# Editing a minibinder along the strands of a DUF4911 protein

The starting design is a 72-residue minibinder that lays one strand alongside a strand of its target and rests a helix against the adjoining surface. The target is a DUF4911 domain-containing protein from unclassified Caudoviricetes, possibly just one domain of it.

Target sequence: MLEFKIKCVRGRRMYKLFSFLREVLYGRGVISSTVIDWELGEITLSIFAPGEEETLTEEIKQYCEQHSSLTFLS

Starting binder: GEEAELRRMIDISAGGRYDYVAYKVRRGRRESVPIRLEPNPDAPPLTPEQRAVYDRMVREAREIVAEWRRAA

Here is the predicted structure of the unmutated complex.
Amino acid sequence: MLEFKIKCVRGRRMYKLFSFLREVLYGRGVISSTVIDWELGEITLSIFAPGEEETLTEEIKQYCEQHSSLTFLS
Amino acid sequence: GEEAELRRMIDISAGGRYDYVAYKVRRGRRESVPIRLEPNPDAPPLTPEQRAVYDRMVREAREIVAEWRRAA
Repeated sequence: MLEFKIKCVRGRRMYKLFSFLREVLYGRGVISSTVIDWELGEITLSIFAPGEEETLTEEIKQYCEQHSSLTFLS
Repeated sequence: GEEAELRRMIDISAGGRYDYVAYKVRRGRRESVPIRLEPNPDAPPLTPEQRAVYDRMVREAREIVAEWRRAA
């Protein structure tokens, strides 16, 4: 089970991040929980994706690296 | 008109099926949007392991919402 947190300092980027996460996870047969707090600027992810953990982690990390308002916390 | 702004949200996804809980604030009053289940009839059924994980995530989400309601 993957669990990690992303800090986001901009509310609009948070919506875009959520949209990205849904697109990446949808249709893969994964089970995920996404908890978003716009006041704290935090998103907490729990992902059950046996066999895909490394790939999903890298995709999400790369998205965060492309956007200066995001900070990936493992 | 009344404005509503999401401050907190939980989304649980299981093979194209999802729940969400939205929590919005209006003029110092706490208000929650109900958890919405929208089953996708074309989604594959969950395995027993997936079901157990999904059920655990739903229970944890309900505890988080309860905490949010106490803190508001």

Binder residues Arg7, Met9, Asp11 and Ser13 form backbone hydrogen bonds with target Trp38, Ile36, Thr34 and Ser32, respectively. The binder's helix covers a patch around target Ile31 and Phe48, while its Arg7 and Arg8 meet an acidic corner formed by target Asp37 and Glu39.

All structures and binding outcomes here are computational estimates, and none has been measured. Each variant is made from the running best, initially the starting design, and compared with it. Residues belong to the binder unless labelled as the target's.

## The paired strand and its neighbours

Q: What happens with p.Arg8Asn and p.Ala14Glu?

A: The pair is predicted to diminish binding. Arg8 forms salt bridges with target Asp37 and Glu39, whereas the shorter, neutral Asn8 only grazes target Ile36 and Asp37. Position 14 stays at the fringe of the interface, and Met9 loses its packing against target Trp38. Either loss could contribute.

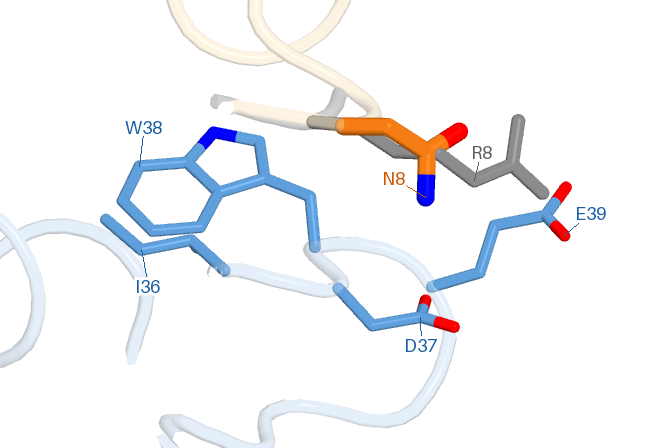
The p.Arg8Asn edit near target Asp37 and Glu39, with the old side chain gray, the new one orange and target residues blue. Only one of the repeated predictions is pictured each time, with dashes for its possible hydrogen bonds; the discussion ignores those that don't recur across predictions.

Q: How do p.Ser13Thr and p.Ile35Leu fare?

A: Predicted binding is about the same. Thr13 keeps serine's backbone bond to target Ser32 and adds another hydrogen bond to that residue, without evident benefit. Position 35 has no stable target contact in either form.

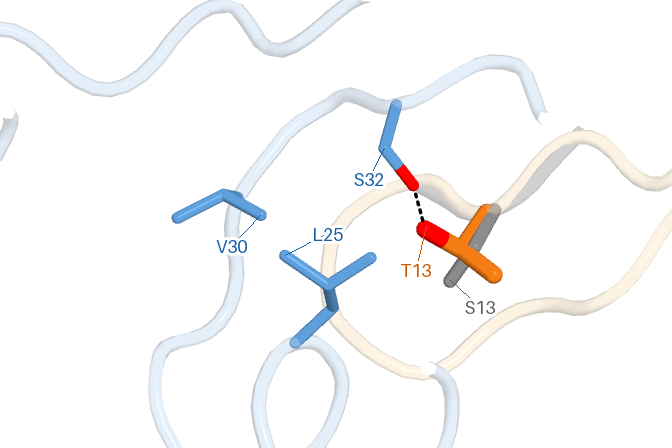
The p.Ser13Thr edit with target Leu25, Val30 and Ser32.

Q: What do p.Asp11Leu and p.Gly15Tyr do?

A: They leave expected affinity essentially unchanged. Leu11 retains the contacts with target Phe18 and Thr34 and also reaches target Arg22, which now forms a salt bridge with Asp19. Where glycine only brushes target Val30, Tyr15 bonds to its backbone and rests on target Gly29. Extra contacts alone do not guarantee progress.

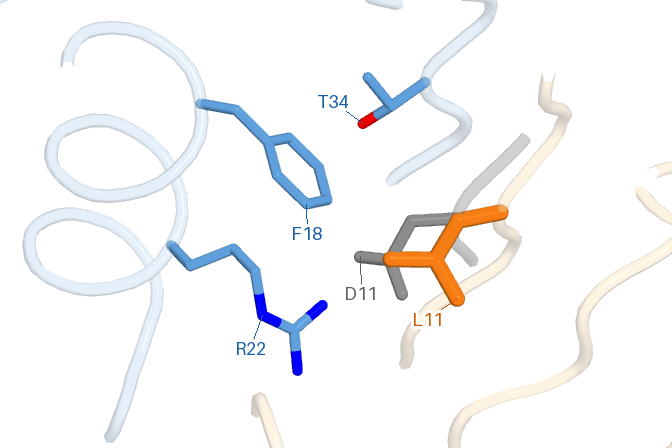
The p.Asp11Leu edit with target Phe18, Arg22 and Thr34.

Q: What follows from p.Ile10Phe with p.Gln50Gly?

A: The modelled interface deteriorates sharply. Phe10 still lies against target Val35, as isoleucine does, but Gly50 gives up glutamine's packing against target Ile31. Glycine may also loosen the helix, and an aromatic ring may suit the strand less well than branched isoleucine. The two effects cannot be separated here.

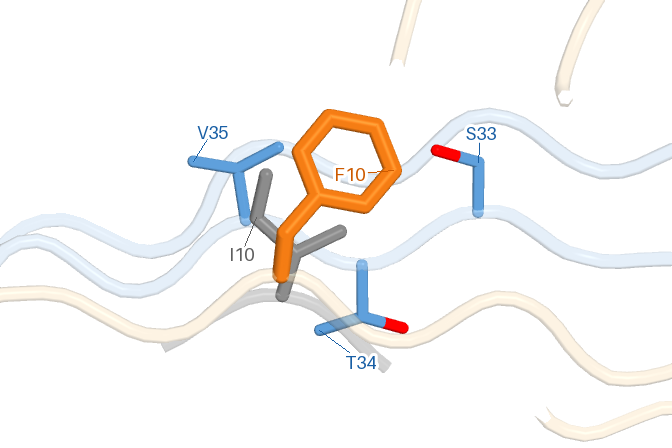
The p.Ile10Phe edit beside target Ser33, Thr34 and Val35.

Q: What about the aromatic edits p.Met9Tyr and p.Trp68Phe?

A: This variant is expected to reduce affinity. Flexible Met9 nestles among target Phe18, Ile36 and Trp38. Tyr9 keeps the backbone bond and the first two partners but misses the tryptophan, perhaps because its rigid ring adapts poorly. In the helix, the smaller Phe68 also loses Trp68's contact with target Val35.

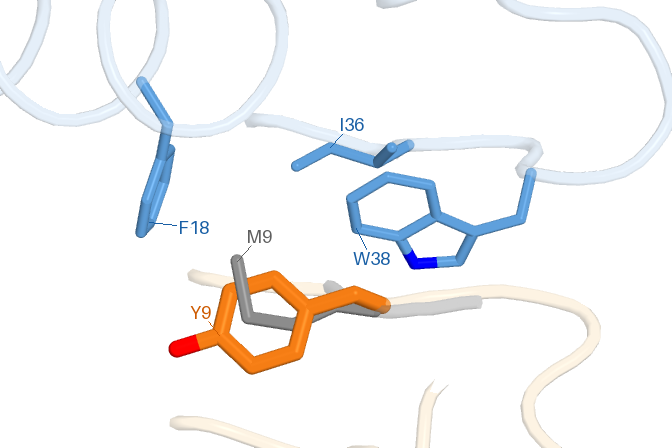
The p.Met9Tyr edit among target Phe18, Ile36 and Trp38.

Q: How does the design respond to p.Ala4Pro and p.Arg7Leu?

A: The modelled interface holds steady. Leu7 preserves the backbone bond with target Trp38 but drops arginine's packing and salt bridge with target Glu39, suggesting that this charge pair is dispensable. Loop position 4 makes no lasting contact before or after.

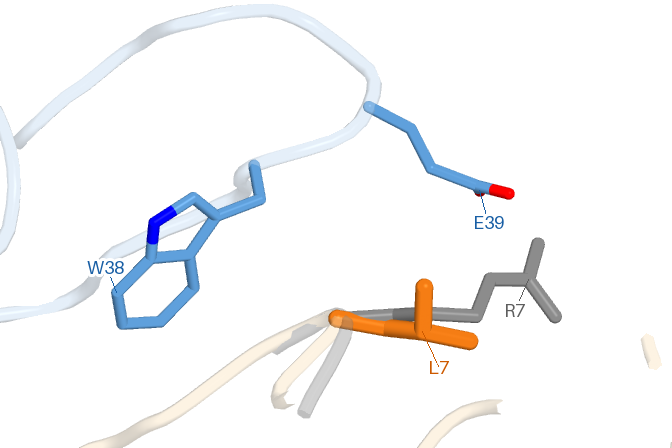
The p.Arg7Leu edit beside target Trp38 and Glu39.

Q: Where do p.Ile12His and p.Tyr18Trp lead?

A: They are predicted to diminish binding greatly. Ile12 sits against target Ser33, while the more polar His12 merely skims target Val30 and Ile31. Packing also disappears between Arg8, Met9 and Ile10 and target Asp37, Trp38 and Val35, respectively, suggesting a disturbance along the strand. Position 18 has no steady target contact, though a bulkier ring could act through the binder's fold.

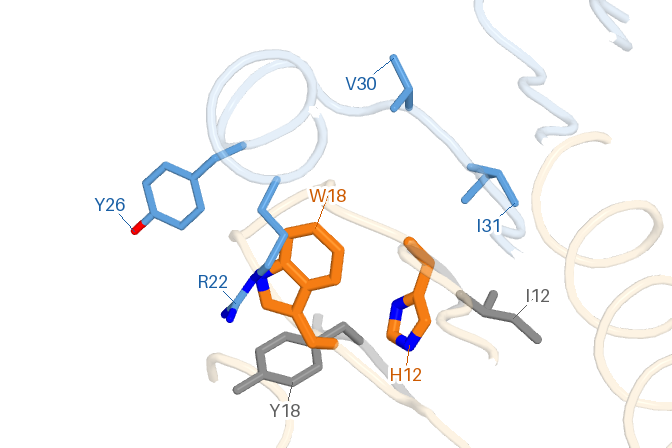
The p.Ile12His and p.Tyr18Trp edits, with the old binder laid onto the new pose near target Arg22, Tyr26, Val30 and Ile31.

## The helix face and the acidic corner

Q: What is the effect of p.Tyr18Phe and p.Met57Arg?

A: Expected affinity falls. Met57 spreads across target Met1, Ile31, Ser32, Ser33 and Ser46. Arg57 hydrogen-bonds to target Ser46 but packs only against target Met1 and Ser33, so a charged tip may be a poor substitute for broad coverage. Position 18 remains out of contact. New links from Gly15 to target Gly27 and from Asp19 to target Arg22 do not make up the difference.

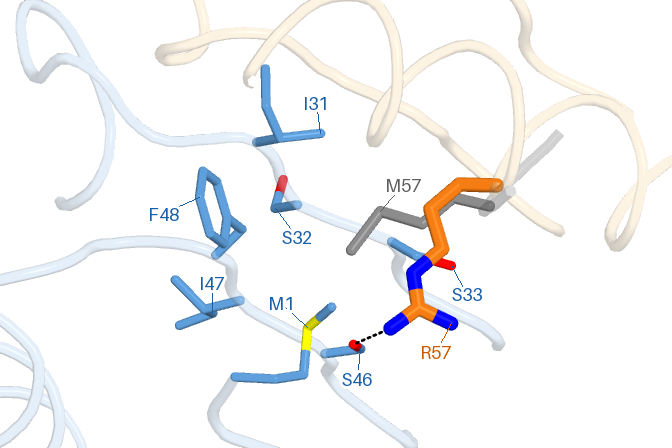
The p.Met57Arg edit with target Met1, Ile31, Ser33 and Ser46.

Q: What comes of p.Leu6Phe and p.Arg8Ser?

A: Predicted binding hardly moves. Phe6 takes over leucine's packing against target Trp38, while Ser8 surrenders the salt bridges to target Asp37 and Glu39. Gln50 gains contact with target Phe48, and Met57 and Trp68 lose target Ile31 and Val35, respectively. Unless other changes compensate, Arg8's bridges look optional, so their loss may not explain the Asn8 variant.

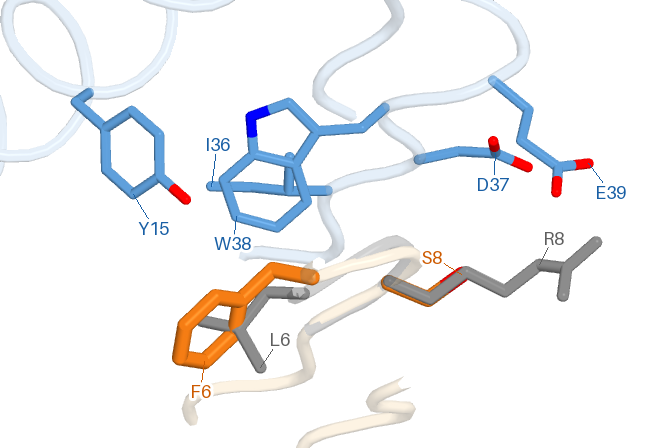
The p.Arg8Ser and p.Leu6Phe edits near target Asp37, Trp38 and Glu39.

Q: What happens when p.Arg7Leu accompanies p.Asp19Arg?

A: The combination is expected to enhance affinity and becomes the running best, carrying both edits forward. Leu7 loses the salt bridge to target Glu39 but still packs there and bonds to the backbone of target Trp38. Position 19, previously without a steady contact, now puts a positive charge near target Arg22, which would normally be unfavourable. Trp68 also leaves target Val35. These contacts do not explain the gain. The earlier neutral Leu7 variant hints at position 19, but it also contains Pro4, so neither edit is isolated.

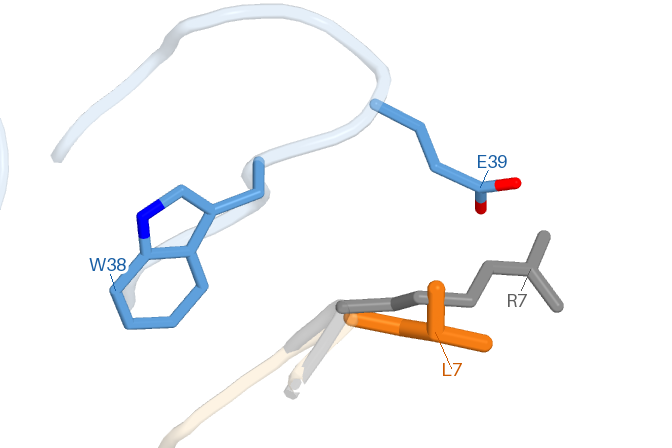
The p.Arg7Leu edit with target Trp38 and Glu39.

Q: How do p.Arg8Lys and p.Gln50Glu compare with this running best?

A: They come out about level in predicted affinity. Lys8 reproduces arginine's salt bridges with target Asp37 and Glu39, and Glu50 lies against target Ile31 as glutamine does. One edit conserves charge and the other shape, which plausibly accounts for the tolerance.

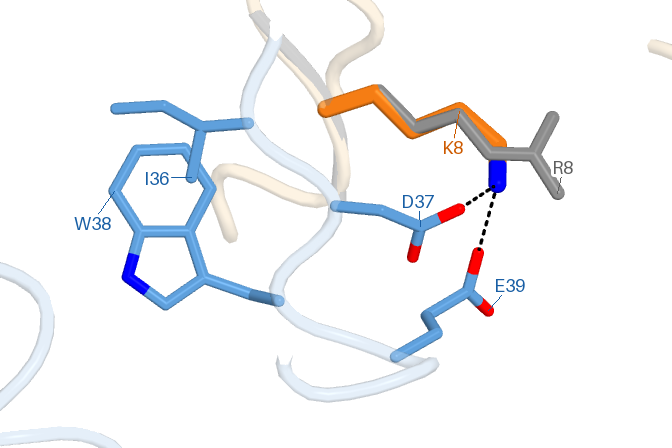
The p.Arg8Lys edit near target Asp37 and Glu39.

Q: What do p.Ile10Pro and p.Glu49Arg bring?

A: Predicted binding drops steeply, and the variant cannot be placed reliably on the target. Beforehand, Ile10 contacts target Val35 and Glu49 contacts target Phe48, but their replacements' contacts are unknown. Proline lacks a backbone amide hydrogen and tends to distort strands, making it a plausible cause, although the charge reversal could also matter.

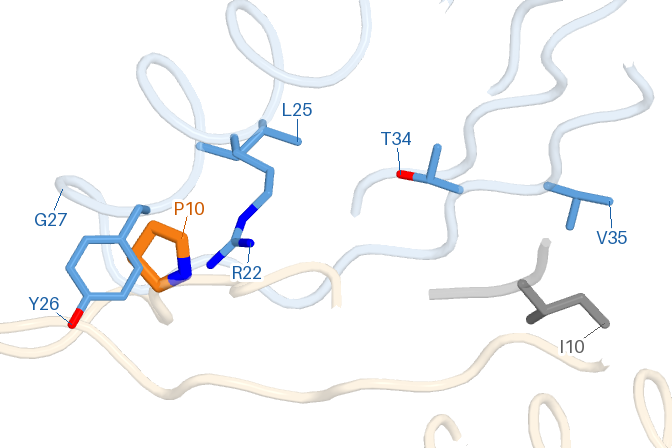
The p.Ile10Pro edit, with the variant laid onto the earlier design's pose and target residues including Thr34 and Val35.

Q: What changes with p.Leu7Ile and p.Arg19Leu?

A: Very little changes in expected affinity. Ile7 keeps leucine's contacts with target Trp38 and Glu39. Leu19 removes the like-charge pairing with target Arg22 and makes no stable contact, suggesting that position 19 need not be positive. Along the helix, Gln50 picks up target Gly29 and Phe48, Val53 reaches target Met1, and Tyr54 loses target Ile31.

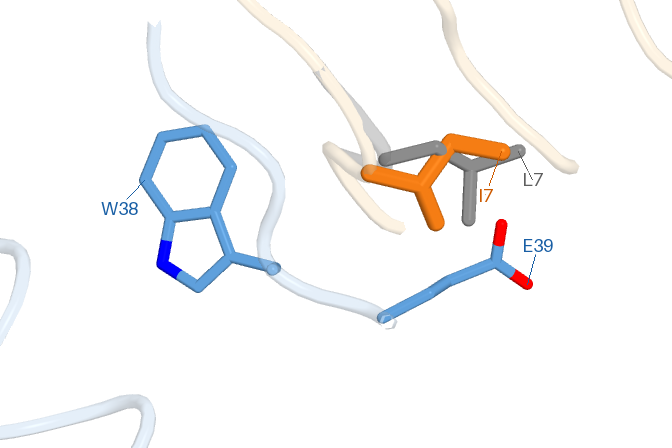
The p.Leu7Ile edit beside target Trp38 and Glu39.

## The loops and the strand's side chains

Q: How do the loop edits p.Gly15Ala and p.Arg29Gly fare?

A: Together they are predicted to boost binding, and both pass into the new running best. Gly15 by now has a backbone hydrogen bond with target Val30, and Ala15 keeps it while adding packing against target Gly29. Its methyl group may fill a small gap or steady the loop. However, the earlier Tyr15 variant makes these contacts without a gain, and position 29, though it has no steady target contact, could contribute indirectly.

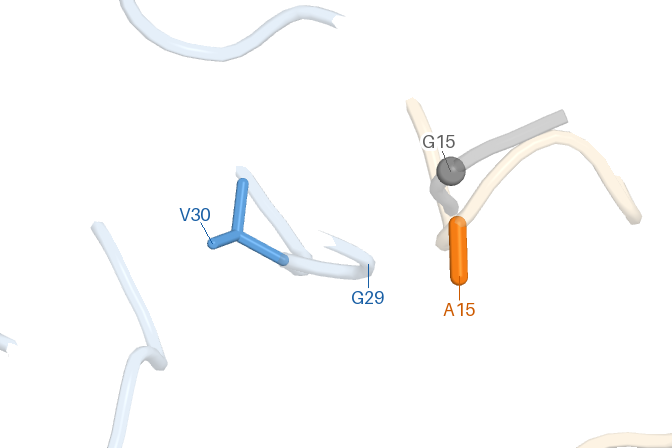
The p.Gly15Ala edit beside target Gly29 and Val30.

Q: What results from p.Ser13Thr with p.Tyr54Phe?

A: The modelled interface is about as good as before. Thr13 again adds a hydrogen bond to target Ser32, while Phe54 retains only a glancing version of tyrosine's contact with target Ile31. The effects may cancel, or both may be small.

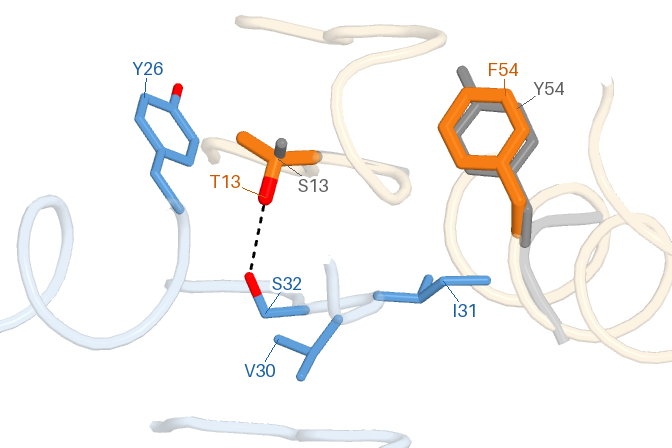
The p.Ser13Thr and p.Tyr54Phe edits with target Tyr26, Val30, Ile31 and Ser32.

Q: And p.Ser13Thr with p.Lys24Arg?

A: No appreciable shift in binding is predicted. Thr13 makes the same extra bond to target Ser32, and neither residue at position 24 engages the target. With similar results beside three different partner edits, this bond appears to add little, perhaps because it only replaces a bond to water.

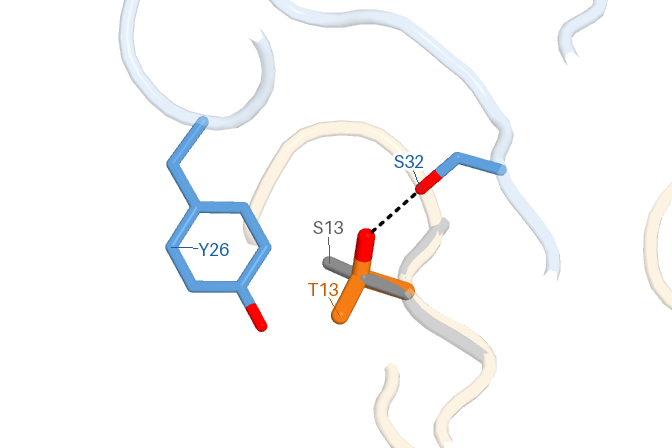
The p.Ser13Thr edit with target Tyr26 and Ser32.

Q: What is the outcome of p.Pro34Ser and p.Ile35Leu?

A: Expected affinity stays roughly where it is. Neither position has a persistent target contact before or after, so this stretch probably tolerates modest changes without disturbing the binding face.

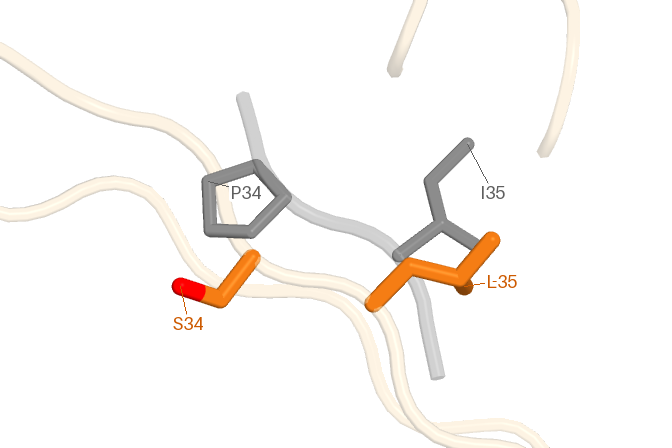
The p.Pro34Ser and p.Ile35Leu edits, with no target residue near enough to draw.

Q: How does the design take p.Met9Val and p.Asp11His?

A: Predicted binding is comparable, and the running best stands. Val9 loses methionine's packing against target Ile36 but still touches target Phe18 and Trp38. His11 keeps aspartate's contact with target Phe18 and adds target Arg22, which is no longer close to Arg19. Both positions retain their backbone bonds. Set beside Tyr9, this suggests that reaching target Trp38 matters more than having methionine.

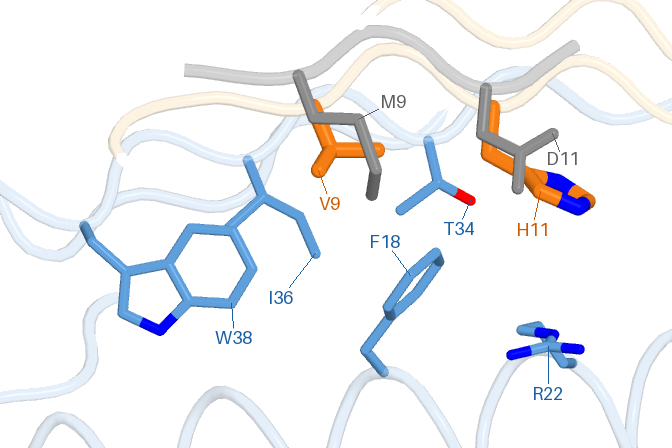
The p.Met9Val and p.Asp11His edits with target Phe18, Arg22, Thr34, Ile36 and Trp38.

## The whole interface

The overall best design carries p.Arg7Leu, p.Gly15Ala, p.Asp19Arg and p.Arg29Gly. It is predicted to bind far better than the starting design, and its interface is modelled with confidence.

Final binder: GEEAELLRMIDISAAGRYRYVAYKVRRGGRESVPIRLEPNPDAPPLTPEQRAVYDRMVREAREIVAEWRRAA

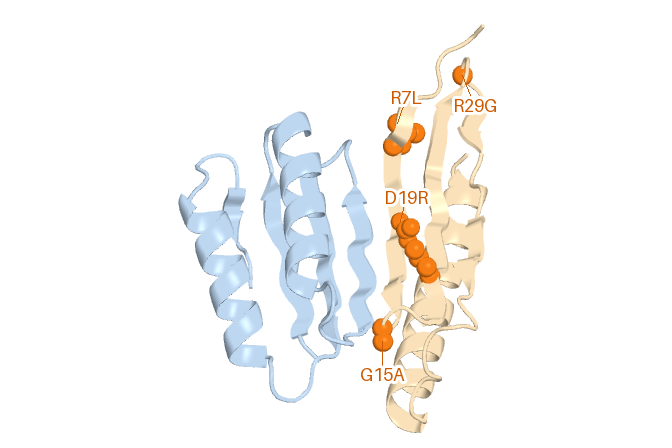
The final complex, with the target pale blue, the binder pale orange and side chains that differ from the start as orange spheres.

The predictions favor an unbroken binder strand and adjoining loop, with positions 7, 9, 11, 13 and 15 bonding to the target's backbone. Position 9 appears to need a hydrophobic side chain that reaches target Phe18 and Trp38, as methionine and valine can. Isoleucine is the supported choice at 10 and 12, while leucine or phenylalanine serves at 6. Positions 8, 11 and 13 accept some variety.

On the helix, the predictions favor side chains that cover target Ile31 and Phe48: Glu49, glutamine or glutamate at 50, Val53, an aromatic ring at 54 and flexible, nonpolar Met57. Leu7 with Arg19, and Ala15 with Gly29, are favored as pairs, although Ile7 with Leu19 does about as well as the first.

The substitutions to avoid, each seen only alongside another edit, are chiefly proline or phenylalanine at 10, histidine at 12 and glycine at 50, followed by tyrosine at 9, arginine at 57 and the pairing of Asn8 with Glu14. For this target, the predictions favor preserving strand pairing and close packing over collecting extra salt bridges or hydrogen bonds.